# Reshaping a nanobody against an Aerococcus bacteriocin immunity protein

A glutamate on a helix of the target, a bacteriocin immunity protein from Aerococcus, stood out at the modelled site, surrounded by aromatic rings and serine hydroxyls from the starting nanobody.

Target sequence: MDLKQSFTESLEHLVESLEANHPEARTTRFVRESLAEVKEAEGVALTGQIQQFLEKAPIVKSSEKLDFSVEEKELWRKVLDHKQLGNNLWGLSL

Starting nanobody: QVQLQESGGGLVQAGGSLRLSCAASGSTSNIWSMDWDRQAPGKQRELVATIFNSGSTFYADSVKGRFTISRDNAKNTVYLQMNSLKPEDTAVYYCNAFTIDGDYNADLYWGQGTQVTVSS

Predicted starting complex, target first:
């Protein structure tokens, strides 16, 4: 499994939902900008950007109140679950 | 519920050093990150340093190379080593913590703050 592809696909699905339901949220802007950065990154920079996103995203979301639907909660969890996979892969550099 | 207690503040001459401590108690197993913020009189509160449960750190530009954040997991305590202190570092320093639940929702907890005063 390609970690960049898995993370990017999950993040794209999250962005689509956030743009539709929370277009003005700070969380939506953060996720949108992070997706763009990840798509342009390679190697160590990519690994660093994914890790930084996974560490910061819950904190950014906590800065505002967003009512997530069941679908949005699942999309959010799918993206953030990559933290567990990253623990096994980051030491090798992508 | 997480409770945070800062200590180690005080009066120090410019060029000197202080080490701040922030002891966490309560439900500490879910701590995702801990921060030091500071607020000088008449200024907005600003982020100084962060340490994540992964060990990753972040520093504000104004303190890079002078301040070091670290943690002792056995004591649930985070430290801020402040070297080469300047009068501009005078502020109340606050510890805070983010916890994460099973759905990756974060909650924020604050300490009461500790005063650091740097004299010229």
């Amino acid at each position: 499994m390609d970690l960049k592809q898995s993370f990017t696909e999950s993040l794209e699905h999250l962005v689509e939902s956030l743009e539709a339901n929370h277009p003005e949220a700070r969380t939506t802007r953060f996720v949108r900008e992070s997706l763009a950065e990840v798509k342009e990154a390679e190697g160590v920079a990519l690994t660093g950007q994914i890790q930084q996103f996974l560490e910061k995203a819950p904190i950014v979301k906590s800065s505002e109140k967003l009512d997530f639907s069941v679908e949005e909660k699942e999309l959010w969890r799918k993206v953030l679950d990559h933290k567990q996979l990253g623990n096994n892969l980051w030491g090798l550099s992508l | 519920q997480v409770q945070l207690q800062e200590s180690g503040g005080g009066l120090v001459q410019a060029g000197g050093s202080l080490r701040l401590s922030c002891a966490a108690s309560g439900s500490t197993s879910n701590i995702w990150s801990m921060d030091w913020d500071r607020q000088a009189p008449g200024k907005q509160r600003e982020l100084v340093a962060t340490i994540f449960n992964s060990g990753s750190t972040f520093y504000a530009d104004s303190v890079k190379g002078r301040f070091t954040i670290s943690r002792d997991n056995a004591k649930n305590t985070v430290y801020l080593q402040m070297n080469s202190l300047k009068p501009e570092d005078t502020a109340v320093y606050y510890c805070n913590a983010f916890t994460i639940d099973g759905d990756y929702n974060a909650d924020l907890y604050w300490g009461q703050g500790t005063q650091v005063t740097v004299s010229s």

All structures and outcomes here were computed, and none was confirmed by experiment. Each design was made from, and compared with, the best so far, called the parent. Numbering is sequential along each chain, not by an antibody scheme.

## Design 1

Changing Ser33 to Gly in CDR1 and Tyr104 to Ile in CDR3 was predicted to diminish binding greatly. Ser33 had only grazed target Ile59, but Tyr104 had lain against target Arg77, Leu80 and Asp81, hydrogen-bonding to the last. No reliable pose emerged, possibly because isoleucine lacks both ring and hydroxyl.

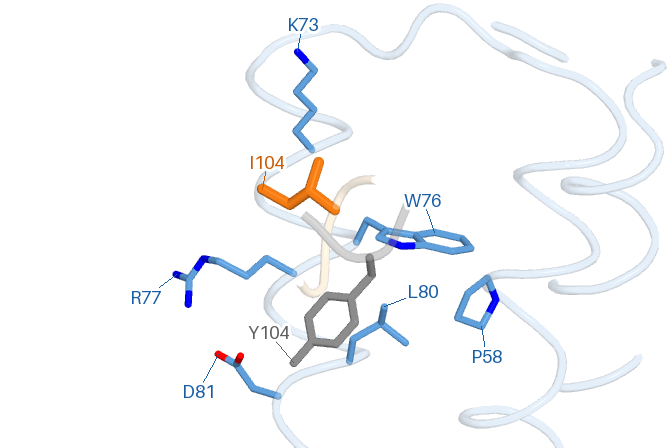
Tyr104 to Ile near target Trp76, Arg77, Leu80 and Asp81, with the old side chain gray, the new orange and the target's residues blue. These views use one predicted model apiece and draw its polar contacts as dashes; the text follows the consensus of the predictions, so the two can differ.

## Design 2

With Ser33 to Asp and, in CDR3, Phe98 to Leu, the design scored far below the parent. Phe98 had rested on target Ile59, and the variant could not be placed confidently. A charge beside that nonpolar residue, or less coverage of it, may have been responsible.

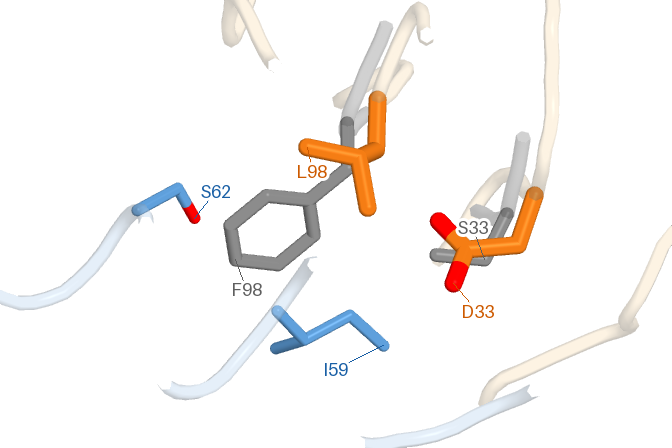
Phe98 to Leu and Ser33 to Asp beside target Ile59 and Ser62.

## Design 3

Two CDR3 changes, Asp101 to Asn and Ala106 to Ser, were together predicted to be very harmful. Asp101 had made no lasting contact, while Ala106 had touched target Pro58. A hydroxyl might suit that nonpolar ring poorly, but the new pose was too uncertain to tell.

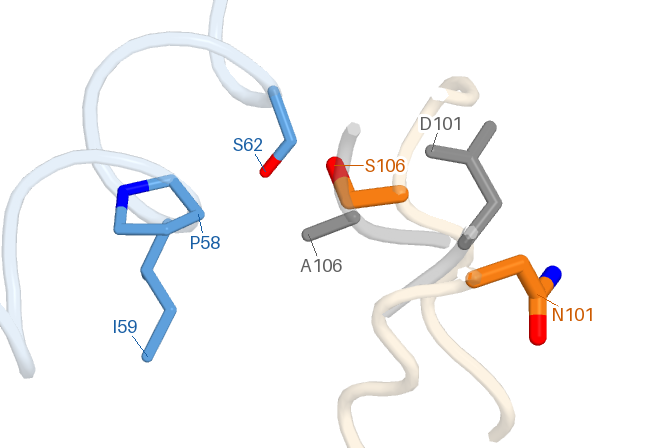
Ala106 to Ser and Asp101 to Asn, overlaid on the parent's pose, with target Pro58, Ile59 and Ser62.

## Design 4

Pairing Ser33 to Asp with Ala106 to Pro was predicted to impair binding severely. No dependable complex resulted. Proline may have constrained the loop beside target Pro58, or aspartate may have been unwelcome near target Ile59.

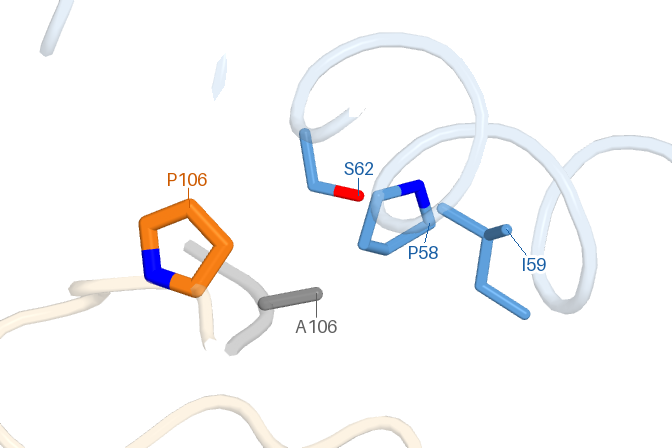
Ala106 to Pro, overlaid on the parent's pose, near target Pro58, Ile59 and Ser62.

## Design 5

Phe52 to Tyr in CDR2, with Phe98 to Val, was far inferior by the score. The original rings had leaned on target Glu55 and Ile59, respectively, and the variant's placement was uncertain. The added hydroxyl could have crowded Glu55, or valine fallen short of Ile59.

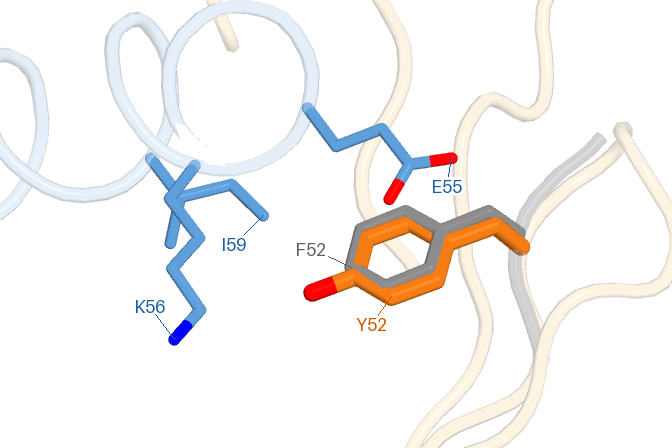
Phe52 to Tyr beside target Glu55, Lys56 and Ile59.

## Design 6

Ile100 to Val and Ala106 to Asp, both in CDR3, scored far below the parent. Both original side chains had met target Pro58. Trimming one and charging the other plausibly spoiled that nonpolar packing, though no trustworthy pose showed it.

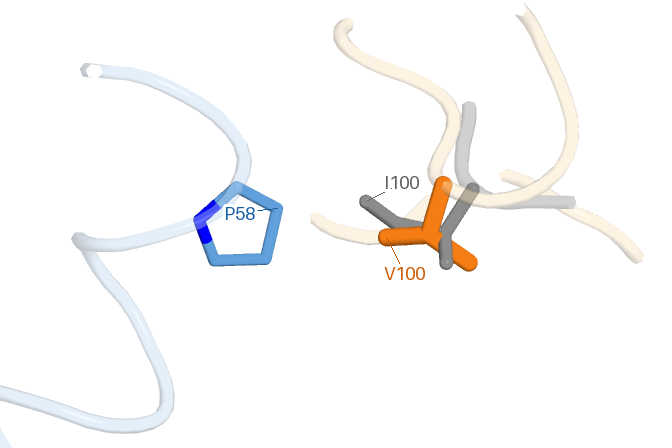
Ile100 to Val, overlaid on the parent's pose, beside target Pro58.

## Design 7

Changing Phe58 to Glu in CDR2 and Thr99 to Val in CDR3 was predicted to improve binding. The phenylalanine had lacked a steady partner, whereas the glutamate formed a salt bridge with target Lys56. Position 99 made no lasting contact either way, so the charge pairing was the likelier, though unproven, cause. This design became the parent.

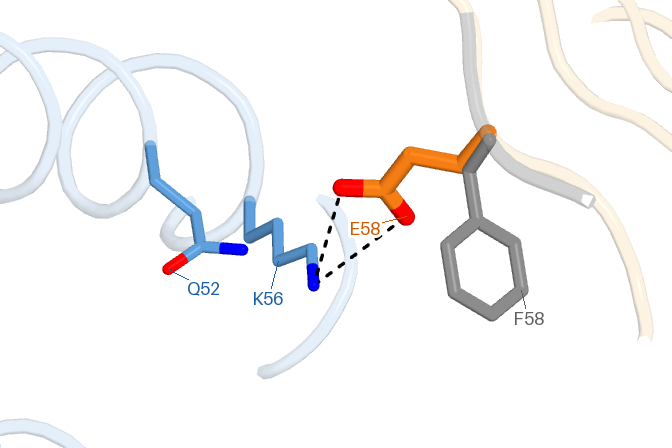
Phe58 to Glu near target Gln52 and Lys56.

## Design 8

Gly102 to Ser and Ala106 to Gly, in CDR3, scored about level with the parent. Position 102 still just brushed target Arg77. Glycine gave up alanine's packing against target Pro58, but binder Phe98 gained contact with target Pro58 and Ser62, perhaps compensating. The parent was retained.

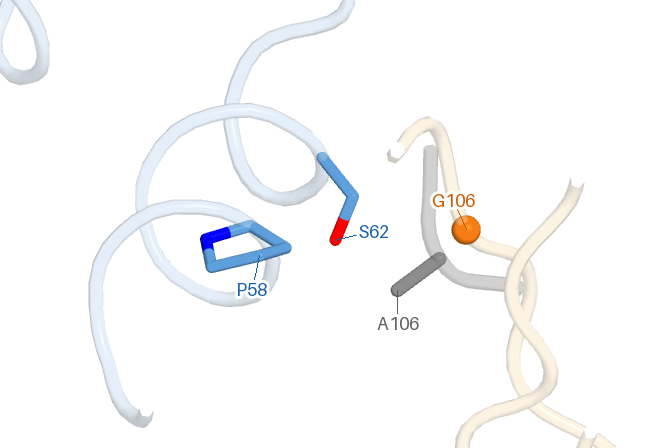
Ala106 to Gly beside target Pro58 and Ser62.

## Design 9

Combining Ser33 to Asp with Ser56 to Ala in CDR2 was predicted to diminish binding sharply. Alanine removed a hydroxyl that had hydrogen-bonded to target Glu55, and no credible pose remained. The earlier Asp33 designs had fared similarly, so the lost bond could not be singled out.

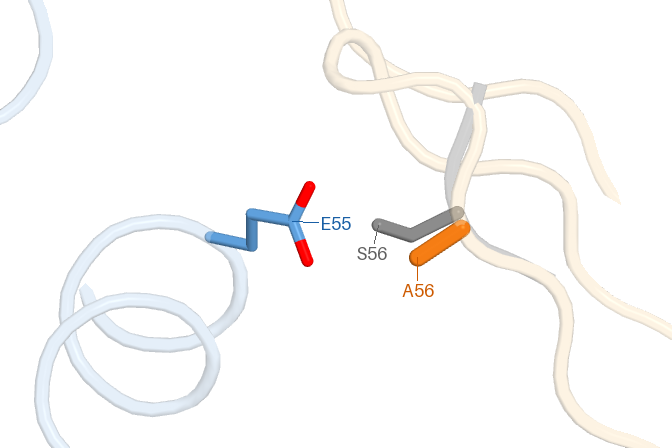
Ser56 to Ala, overlaid on the parent's pose, beside target Glu55.

## Design 10

Ser33 to Leu with Tyr104 to Phe was predicted to be very harmful. Phenylalanine kept the ring but lacked the hydroxyl for bonding to target Asp81, while leucine may have been too bulky near target Ile59. With the pose unresolved, either explanation remained possible.

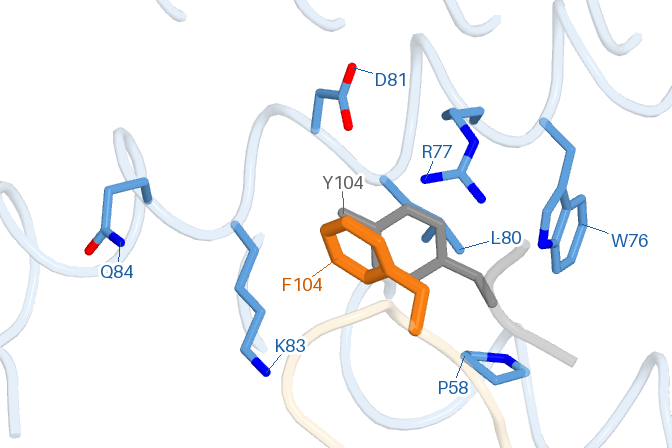
Tyr104 to Phe among target Arg77, Leu80, Asp81 and Lys83.

## Design 11

Asn53 to Tyr in CDR2, with Ala106 to Gly, was predicted to boost binding. Where asparagine had skimmed target Lys83, tyrosine's broad ring lay against both it and target Glu55. The pose shifted, the Gly106 backbone hydrogen-bonded to target Ser62, and Phe98 again reached target Pro58 and Ser62. Design 8, which shared Gly106 without a gain, pointed to tyrosine but did not isolate it. Both changes were carried forward.

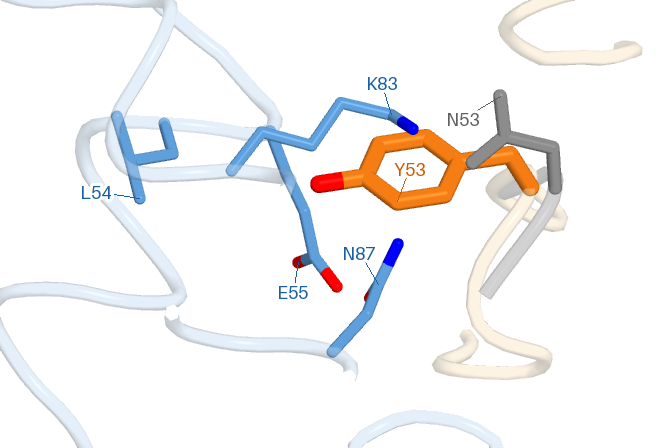
Asn53 to Tyr near target Leu54, Glu55 and Lys83.

## Design 12

The design with Glu58 to Tyr and Phe98 to Leu was far inferior by the score. Tyrosine forfeited the salt bridge to target Lys56 and found no substitute. Leucine still met target Pro58 and Ile59 but not Ser62, and binder Trp32 lost Ile59. Lost charge pairing and thinner packing may both have mattered.

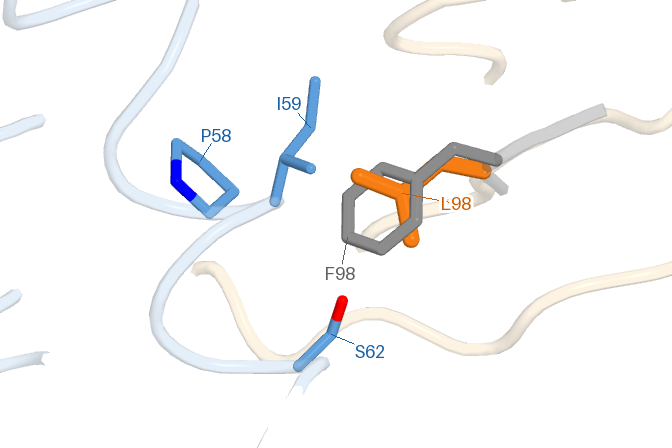
Phe98 to Leu beside target Pro58, Ile59 and Ser62.

## Design 13

Tyr53 to His, with Asp103 to Ser in CDR3, was predicted to impair binding. The smaller histidine ring lost target Glu55 and scarcely reached target Lys83. Neutral serine surrendered a salt bridge to target Arg77 and merely grazed target Trp76. Either loss could have explained the decline.

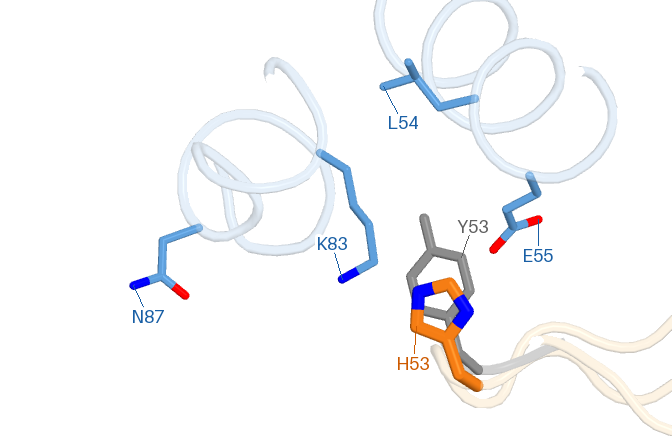
Tyr53 to His near target Leu54, Glu55 and Lys83.

## Design 14

In CDR2, Phe52 to Ser and Ser54 to Asp scored far below the parent. Phe52 had covered target Glu55 and Ile59, and Ser54 had hydrogen-bonded to Glu55. No convincing pose survived, perhaps because the ring was gone and aspartate repelled the glutamate.

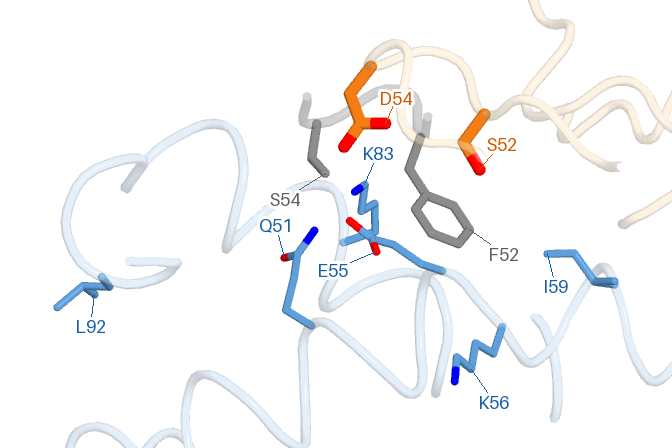
Ser54 to Asp and Phe52 to Ser around target Glu55, Lys56 and Ile59.

## Design 15

Asn105 to Asp with Leu108 to Ser, both in CDR3, was superior by the score. Aspartate turned a hydrogen bond with target Lys61 into a salt bridge, a plausible source of the gain, while position 108 remained without a steady partner. Elsewhere, binder Ser29 formed a backbone hydrogen bond with target Leu92, and binder Ile51 and Arg71 engaged target Leu89. Both changes passed into the new parent.

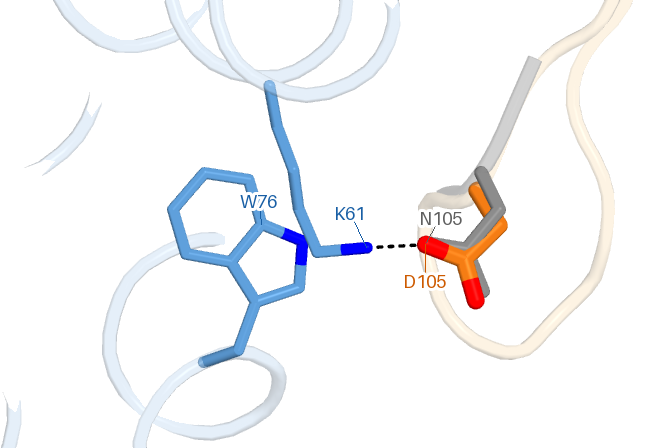
Asn105 to Asp near target Lys61 and Trp76.

## Design 16

Ile31 to Tyr in CDR1, with Asp105 to Asn, was predicted to diminish binding. Tyrosine lost isoleucine's contact with target Trp90, and the salt bridge to target Lys61 reverted to a hydrogen bond. The pose shifted: binder Phe52 and Tyr53 gained packing, but Ser29, Trp32 and Met34 lost contacts with target Leu92 or Trp90. This fitted a role for the charge at 105 without separating it from position 31.

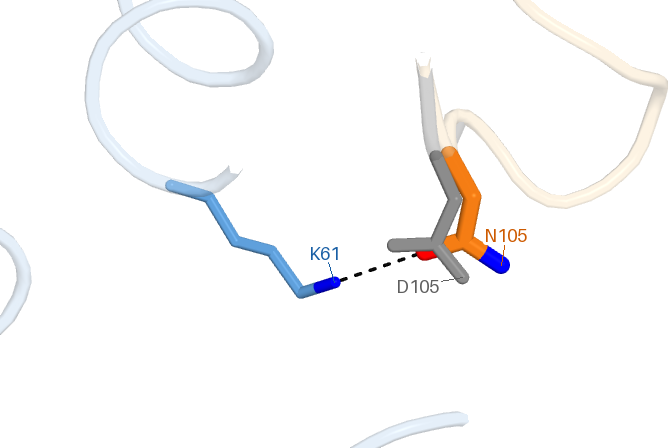
Asp105 to Asn beside target Lys61.

## The final design and what the target wants

Design 15 was the best overall and scored far above the start. It carried Asn53 to Tyr, Phe58 to Glu, Thr99 to Val, Asn105 to Asp, Ala106 to Gly and Leu108 to Ser.

Final sequence: QVQLQESGGGLVQAGGSLRLSCAASGSTSNIWSMDWDRQAPGKQRELVATIFYSGSTEYADSVKGRFTISRDNAKNTVYLQMNSLKPEDTAVYYCNAFVIDGDYDGDSYWGQGTQVTVSS

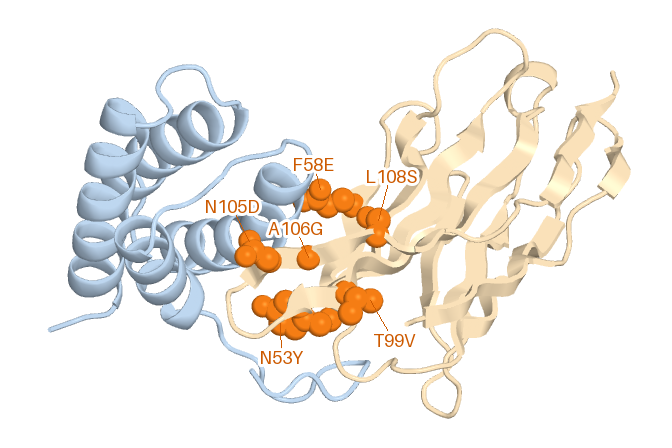
The final complex, with the target pale blue, the binder pale orange and side chains that differ from the start as orange spheres.

Because changes came in pairs, each positional preference is an inference. The predictions favored an aromatic and nonpolar core: binder Trp32, Phe52 and Tyr53 around target Glu55, with Ser54 supplying a hydrogen bond; Phe98 and Ile100 on target Pro58; and Tyr104 bonding to target Asp81. Around it, they favored acidic side chains at binder positions 58, 103 and 105, facing target Lys56, Arg77 and Lys61, and nonpolar Ile31, Met34 and Ile51 against the target loop bearing Leu89 and Trp90.

They also favored keeping serine at binder position 33 and glycine or alanine at 106, and avoiding smaller replacements for the aromatic residues, the loss of salt bridges, or a negative charge beside target Glu55.